The target is a RelE/ParE family plasmid stabilization protein from Lactobacillaceae, and the binder is a 78-residue minibinder. All structures and effects on binding described here are computer predictions, not laboratory measurements.

Target: MTSEKYQIRFKGAAKQDITSLYNYLKQQFGSQVAHQKVNDLQDSISKLSNLSGLGRDASELSEVLTGYHYLHLTKNTVFYQILSNESRVEILRIYSNRMDVLEHLLSDFTDYDHNE

Starting design: PSLVERMKAEIARLLDILEEMFGEMSEEQKEEARELIREAQVVKKILEKTKNMEPPHDTLALLILILYLVIPDAKAIQ

Modelled complex:
């Protein structure tokens, strides 16, 4: 039996991000392409179970981001945490590098819902 | 200062850098960046509206990350 070092867990917001990405790709390119691209993204994320791949420590950008990491892929950026004492990688958000990213973040503030 | 306060300060600093960049743009450059300009104004208003609130750390951290990714050489500017 192969031992995995870290479990991958998706937060609710990251699950919603995947659903939104799938629906966008399905509408633009059809379901076959959408399935393929989402599977490719999830395969890239799965490599984080070995703390492998091209993820970056976000504290390299600023000390206030200590504890956060990001994986910058061709079309998407994956924001995550490594919880070493729990052997878990927690996927926080998944963003398209070409979408209105800041406006999607603002949905967390219910009193402010779009372009001013 | 708390972590939330430091994160809000970092957001404000990055917004100031971004607004300085906007001020240096030609009208053609501003049209190409119109979505970024609009989103920066929205973030600024939210920061003002939430100054007495404690937003989730993950939301603030992600906002900081995205600001760093959209501002060329933001770390080199320091």
């Amino acid at each position: 039996m192969t031992s995995e070092k870290y479990q991958i867990r998706f937060k609710g917001a990251a699950k919603q991000d995947i659903t939104s990405l799938y629906n966008y790709l399905k509408q633009q390119f059809g379901s076959q392409v959408a399935h393929q691209k989402v599977n490719d993204l999830q395969d890239s994320i799965s490599k984080l179970s070995n703390l492998s791949g091209l993820g970056r420590d976000a504290s390299e950008l600023s000390e206030v981001l200590t504890g956060y990491h990001y994986l910058h892929l061709t079309k998407n950026t994956v924001f995550y945490q490594i919880l070493s004492n729990e052997s878990r990688v927690e996927i926080l958000r998944i963003y398209s590098n070409r979408m209105d990213v800041l406006e999607h973040l603002l949905s967390d503030f219910t009193d402010y819902d779009h372009n001013e | 200062p708390s972590l939330v306060e430091r994160m809000k300060a970092e957001i404000a600093r990055l917004l100031d850098i971004l607004e300085e960049m906007f001020g240096e743009m030609s009208e053609e450059q501003k049209e190409e960046a119109r979505e970024l300009i609009r989103e920066a104004q929205v973030v600024k208003k939210i920061l003002e509206k939430t100054k007495n609130m404690e937003p989730p750390h993950d939301t603030l951290a992600l906002l900081i990350l995205i600001l760093y990714l959209v501002i060329p050489d933001a770390k080199a500017i320091q």

The binder's first helix rests on target Ser62 and Val64. Its second follows the target's helical surface from Leu102 to Phe109, while its third lies against strand residues Tyr68, Tyr70, Phe79 and Tyr95. Each variant mutates the incumbent, the best binder so far.

## Variant 1: R38A, K45R

Binder Arg38 forms a salt bridge with target Glu103, while Lys45 has no steady partner. The pair is expected to leave affinity about unchanged, and the incumbent stays. Ala38 loses the bridge and Arg45 only grazes Glu103, suggesting the bridge is dispensable here.

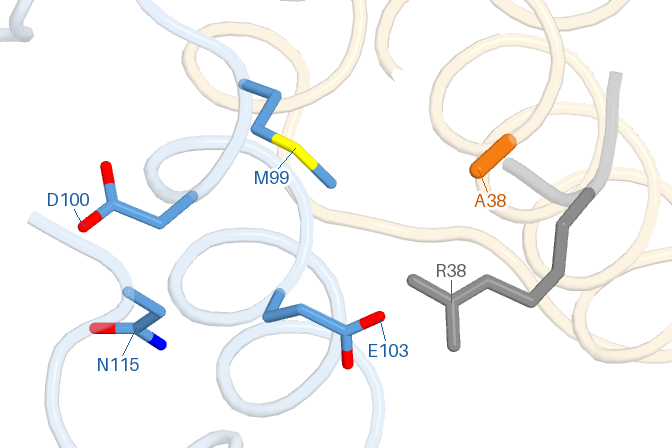
R38A near target Met99, Asp100 and Glu103, with the old side chain gray, the new one orange and target residues blue. Throughout, dashed lines are the polar contacts of just the one model drawn; the text goes by what most predictions agree on, which may be fewer bonds.

## Variant 2: E35Q

Binder Glu35 makes no lasting target contact. Removing its charge has little predicted effect on affinity and is not kept. Gln35 settles against target Met99, apparently to little benefit.

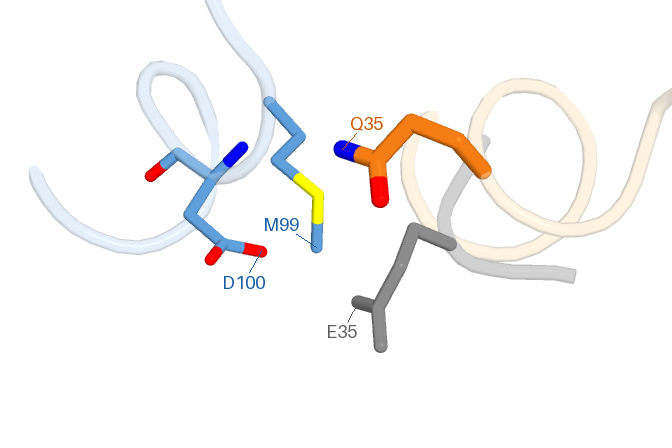
E35Q beside target Met99 and Asp100.

## Variant 3: E10Y

Binder Glu10 hydrogen-bonds to target Ser62 and lies against Val64. Tyrosine is expected to reduce affinity sharply and is rejected. No reliable pose emerges; the ring may be too bulky to preserve the bond to this loop.

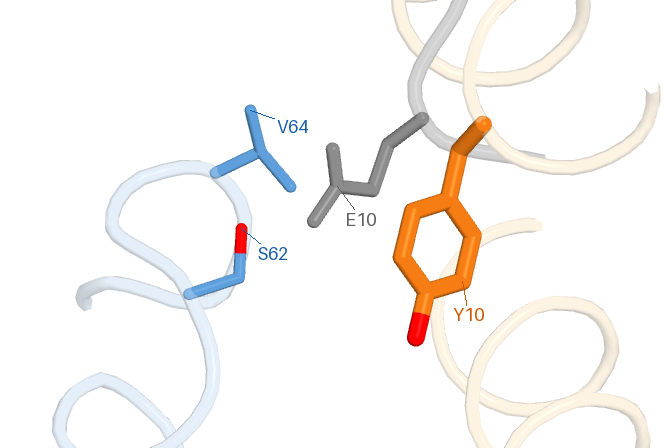
E10Y overlaid on the incumbent's pose, with target Ser62 and Val64.

## Variant 4: E39A, Q41E

Binder Glu39 touches target Asp100 and Leu102, close to the like-charged Glu103; Gln41 has no steady contact. Together the mutations are expected to enhance affinity, making this the incumbent. Ala39 just brushes Leu102 and Glu41 remains free, while binder Val42 and Lys45 gain contacts with target Leu102 and Leu106, respectively. Relief of charge repulsion is plausible, though neither mutation is tested alone.

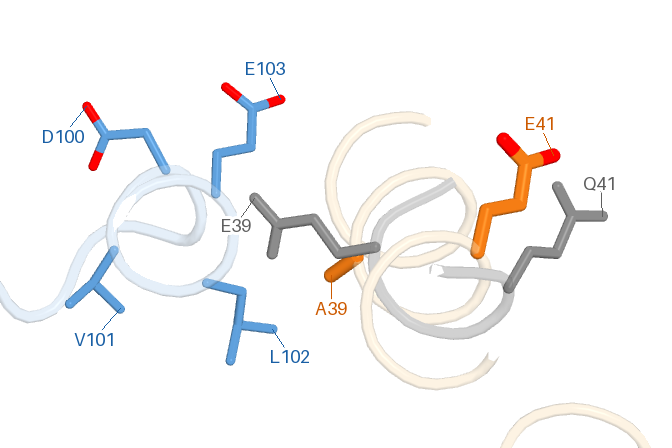
E39A and Q41E, with target Asp100, Leu102 and Glu103.

## Variant 5: R38K, L65I

Binder Arg38 pairs with target Glu103, and Leu65 sits against target Tyr70 and Phe79. Predicted affinity falls, so the incumbent holds. Lys38 loses the bridge, while Ile65 keeps both rings and adds target Ala58, Leu61 and Leu65. Since losing the bridge was tolerated earlier, isoleucine's branched shape may be the problem despite its extra contacts.

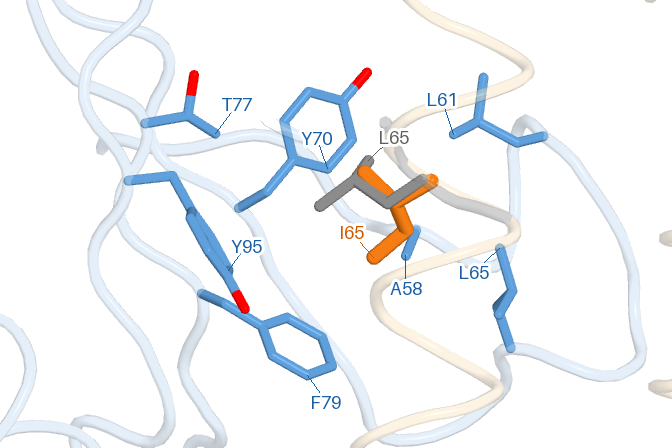
L65I among target Leu61, Leu65, Tyr70 and Phe79.

## Variant 6: D58M, Y68V

Binder Asp58 hydrogen-bonds to target Tyr68. The binder's own Tyr68 bonds to the backbone of target Leu61 and rests on Leu61 and Ser62. A large reduction in affinity is expected, and both mutations are dropped. The binder has no dependable placement, perhaps because neither new side chain can supply those hydrogen bonds.

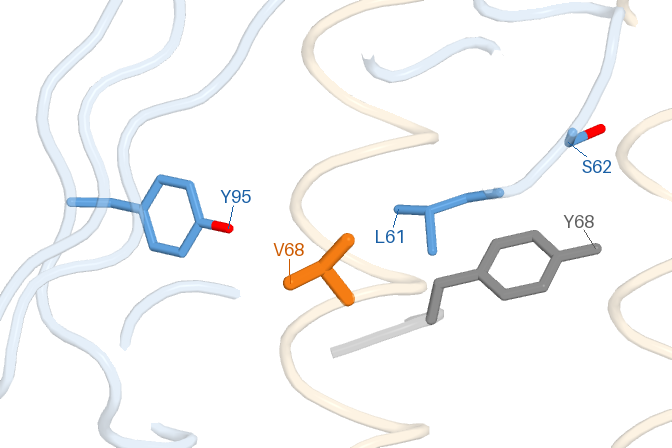
Y68V overlaid on the incumbent's pose, with target Leu61, Ser62 and Tyr95.

## Variant 7: D58R, Y68H

The same binder residues, bonded to target Tyr68 and Leu61, now receive polar replacements. These too are expected to reduce affinity greatly and are discarded. The pose is again uncertain. Arginine reverses the charge and histidine has a shorter reach than tyrosine, so polarity alone seems insufficient.

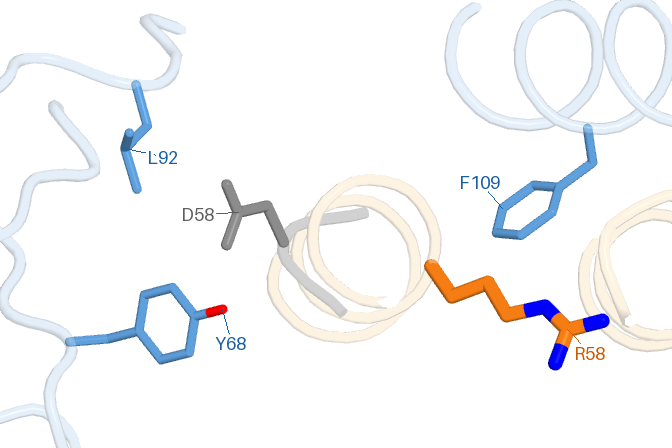
D58R overlaid on the incumbent's pose, with target Tyr68, Leu92 and Phe109.

## Variant 8: M53L, L62D

Binder Met53 touches target Tyr112, and Leu62 nestles against Phe79, Arg93 and Tyr95. Expected affinity drops steeply, leaving the incumbent in place. No convincing pose forms. Burying aspartate against aromatic rings is probably costly, although M53L may contribute.

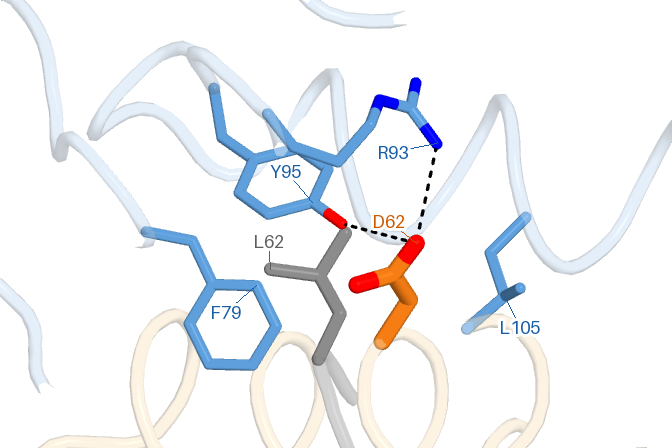
L62D with target Phe79, Arg93 and Tyr95.

## Variant 9: T50I

Binder Thr50 leans on target Phe109. Isoleucine is expected to enhance affinity and is carried forward. It keeps that contact, and binder Leu63 now reaches Phe109 too. Replacing a hydroxyl with hydrocarbon likely suits the nonpolar ring.

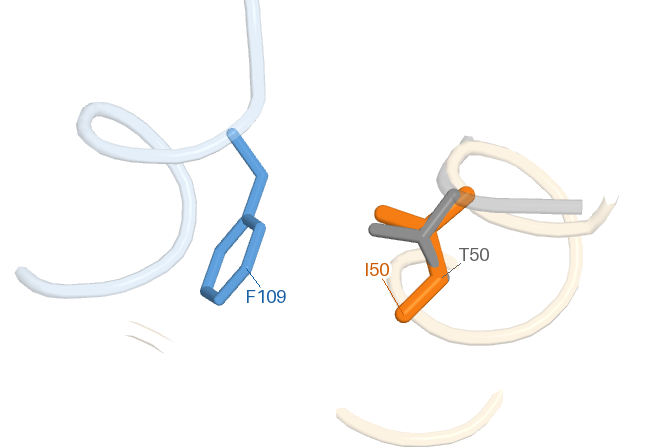
T50I against target Phe109.

## Variant 10: L3Y, K49H, P55R

Binder Leu3, Lys49 and Pro55 contact target Val64, Thr110 and Phe109, respectively. The combination is expected to reduce affinity and is set aside. Tyr3 adds backbone hydrogen bonds to target Val64 and Thr66, and His49 reaches Phe109. However, Arg55 approaches the positive target Lys11, and binder Ile46 and Ile50 leave Phe109. Repulsion and lost packing may outweigh the gains.

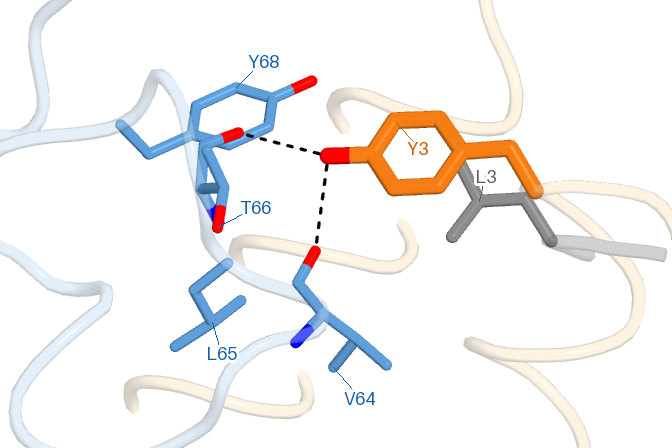
L3Y near target Val64 and Thr66.

## Variant 11: K30R, L69M

Binder Lys30 has no stable partner, while Leu69 touches target Tyr70. Predicted affinity holds roughly level, and the incumbent remains. Arg30 stays free and Met69 adds target Leu61, but binder Glu35 and Pro55 lose their contacts with target Met99 and Phe109, possibly offsetting the gain.

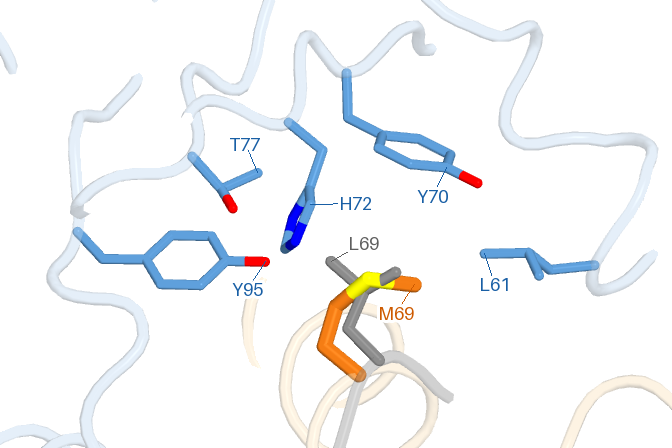
L69M near target Leu61 and Tyr70.

## Variant 12: L63F

Binder Leu63 fits against target Leu105 and Phe109. Phenylalanine is expected to reduce affinity and is not adopted. The ring finds no steady contact, and binder Val43 loses target Leu102, suggesting that the larger side chain disturbs the fit.

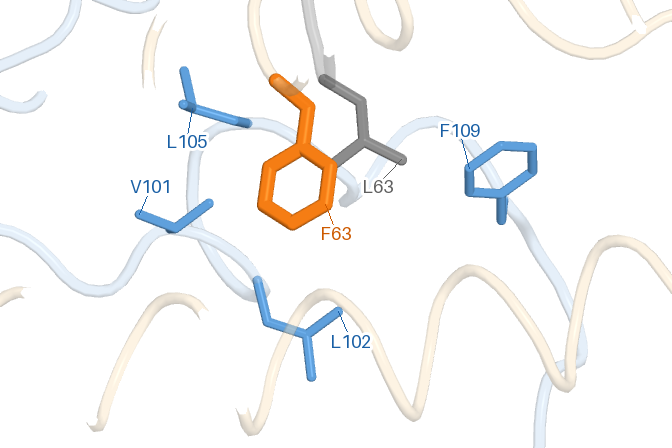
L63F with target Leu102, Leu105 and Phe109.

## Variant 13: L3K, A39E, H57L

Binder Leu3 and Ala39 rest on target Val64 and Leu102, respectively, while His57 skims target Tyr68. Lower affinity is predicted, so all three are dropped. Lys3 trades its packing for a bond to the target Thr66 backbone, and Leu57 remains marginal. Glu39 bonds to the backbone of target Leu102 and Glu103 but again crowds Glu103's charge. Either that repulsion or the lost Val64 packing could be responsible.

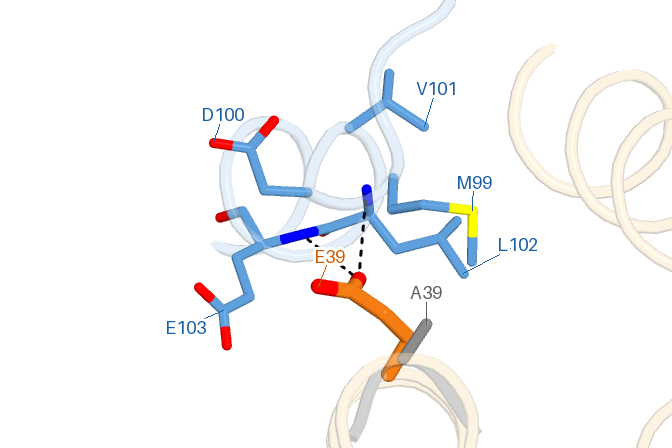
A39E beside target Asp100, Leu102 and Glu103.

## Variant 14: D58R, L67F

Binder Asp58 bonds to target Tyr68, whereas Leu67 scarcely reaches Leu102. The expected loss of affinity is large, and the incumbent stands. No trustworthy pose appears. D58R recurs from variant 7, casting suspicion on it, though it is never tested alone.

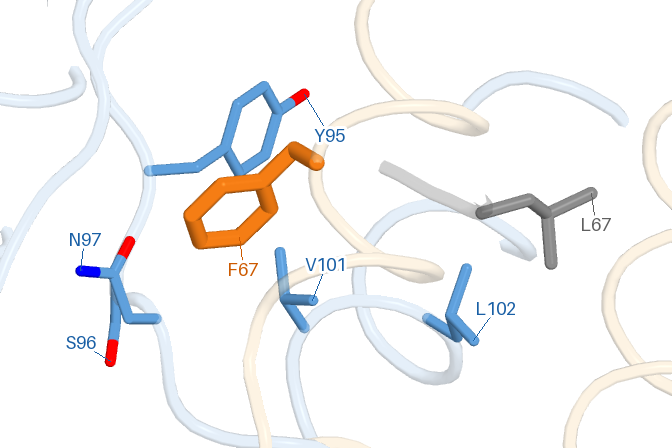
L67F overlaid on the incumbent's pose, with target Tyr95, Val101 and Leu102.

## Variant 15: E35Y, D58L, L62W

Binder Glu35 touches target Met99, Asp58 bonds to target Tyr68, and Leu62 meets Phe79, Arg93 and Tyr95. These mutations are expected to reduce affinity severely and are rejected. Tyr35 keeps Met99, Leu58 shifts to target Phe79 and Leu92, and Trp62 extends to Leu106 and Phe109. Binder Ile50 and Pro55 lose Phe109. Added bulk apparently cannot replace the lost hydrogen bonds and may displace useful packing.

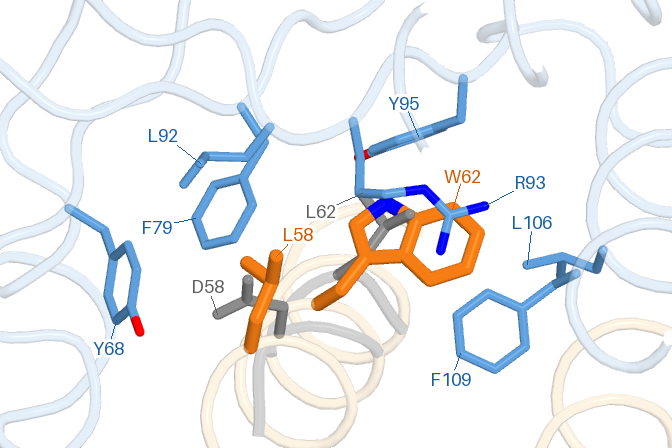
L62W and D58L among target Tyr68, Phe79, Leu92, Tyr95 and Phe109.

## Variant 16: K30R, L36G, L69M

Binder Lys30 is unengaged, Leu36 contacts target Met99, and Leu69 contacts Tyr70. This set is expected to enhance affinity and becomes the incumbent. Arg30 and Gly36 have no steady contacts, and Met69 keeps Tyr70. Binder Arg38, Ile46 and Lys49 gain target Met99, Leu105 and Phe109, respectively, although binder Arg6 loses its bridge to target Glu63. Only L36G distinguishes this from variant 11, so removing that side chain may let the second helix settle more favorably.

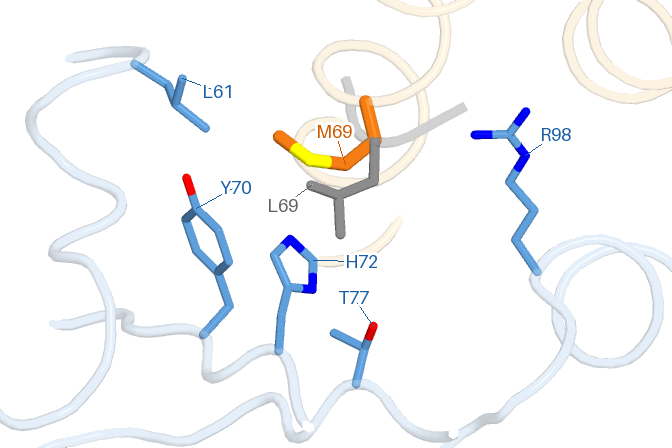
L69M with target Leu61, Tyr70 and Arg98.

## Variant 17: E35Q, A39G

Binder Glu35 lies on target Met99, and Ala39 lightly touches Met99 and Leu102. A steep decline in affinity is expected, so neither mutation is kept. Gln35 and Gly39 make only glancing contacts, binder Arg38 loses Met99 and its bridge to target Glu103, and Val42 loses Leu102. E35Q was neutral on the starting design, hinting that another glycine near Gly36 loosens the helix too much.

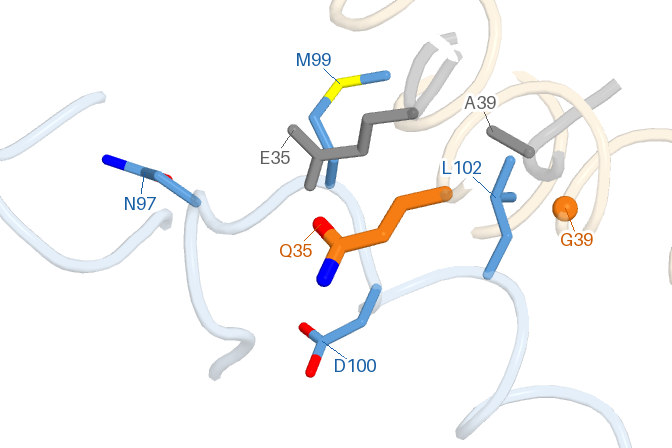
E35Q and A39G near target Met99, Asp100 and Leu102.

## The final design

Variant 16 is the overall best, carrying K30R, L36G, E39A, Q41E, T50I and L69M. Its modelled interface is confident, and its predicted affinity is far above the starting design's.

Final design: PSLVERMKAEIARLLDILEEMFGEMSEEQREEAREGIRAAEVVKKILEKIKNMEPPHDTLALLILILYMVIPDAKAIQ

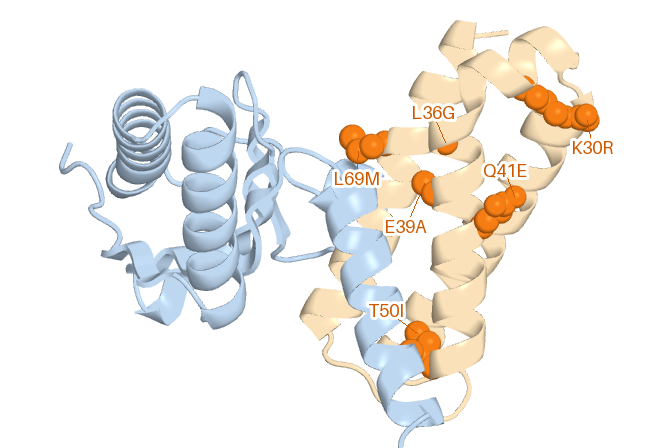
The final complex, with the target pale blue, the binder pale orange and mutated side chains as orange spheres.

The predictions favor aliphatic side chains along target Leu102, Leu105, Leu106 and Phe109, supplied by binder Val42, Val43, Ile46 and especially Ile50. They also favor keeping leucine at binder positions 62 and 65, against the target's aromatic strand residues, and at 63, where phenylalanine fits poorly.

Three polar binder residues appear to anchor the interface: Glu10 to target Ser62, Asp58 to target Tyr68 and Lys11, and Tyr68 to the target Leu61 backbone. Only Glu10 is tested alone. Near target Met99 to Glu103, small side chains are favored, with glycine at binder position 36 and alanine at 39.

The modelled results argue against an acid facing target Glu103, a positive charge near target Lys11, a buried charge at binder position 62 and a further glycine at 39. Extra contacts are not expected to help when they cost the anchoring hydrogen bonds or the packing around target Phe109.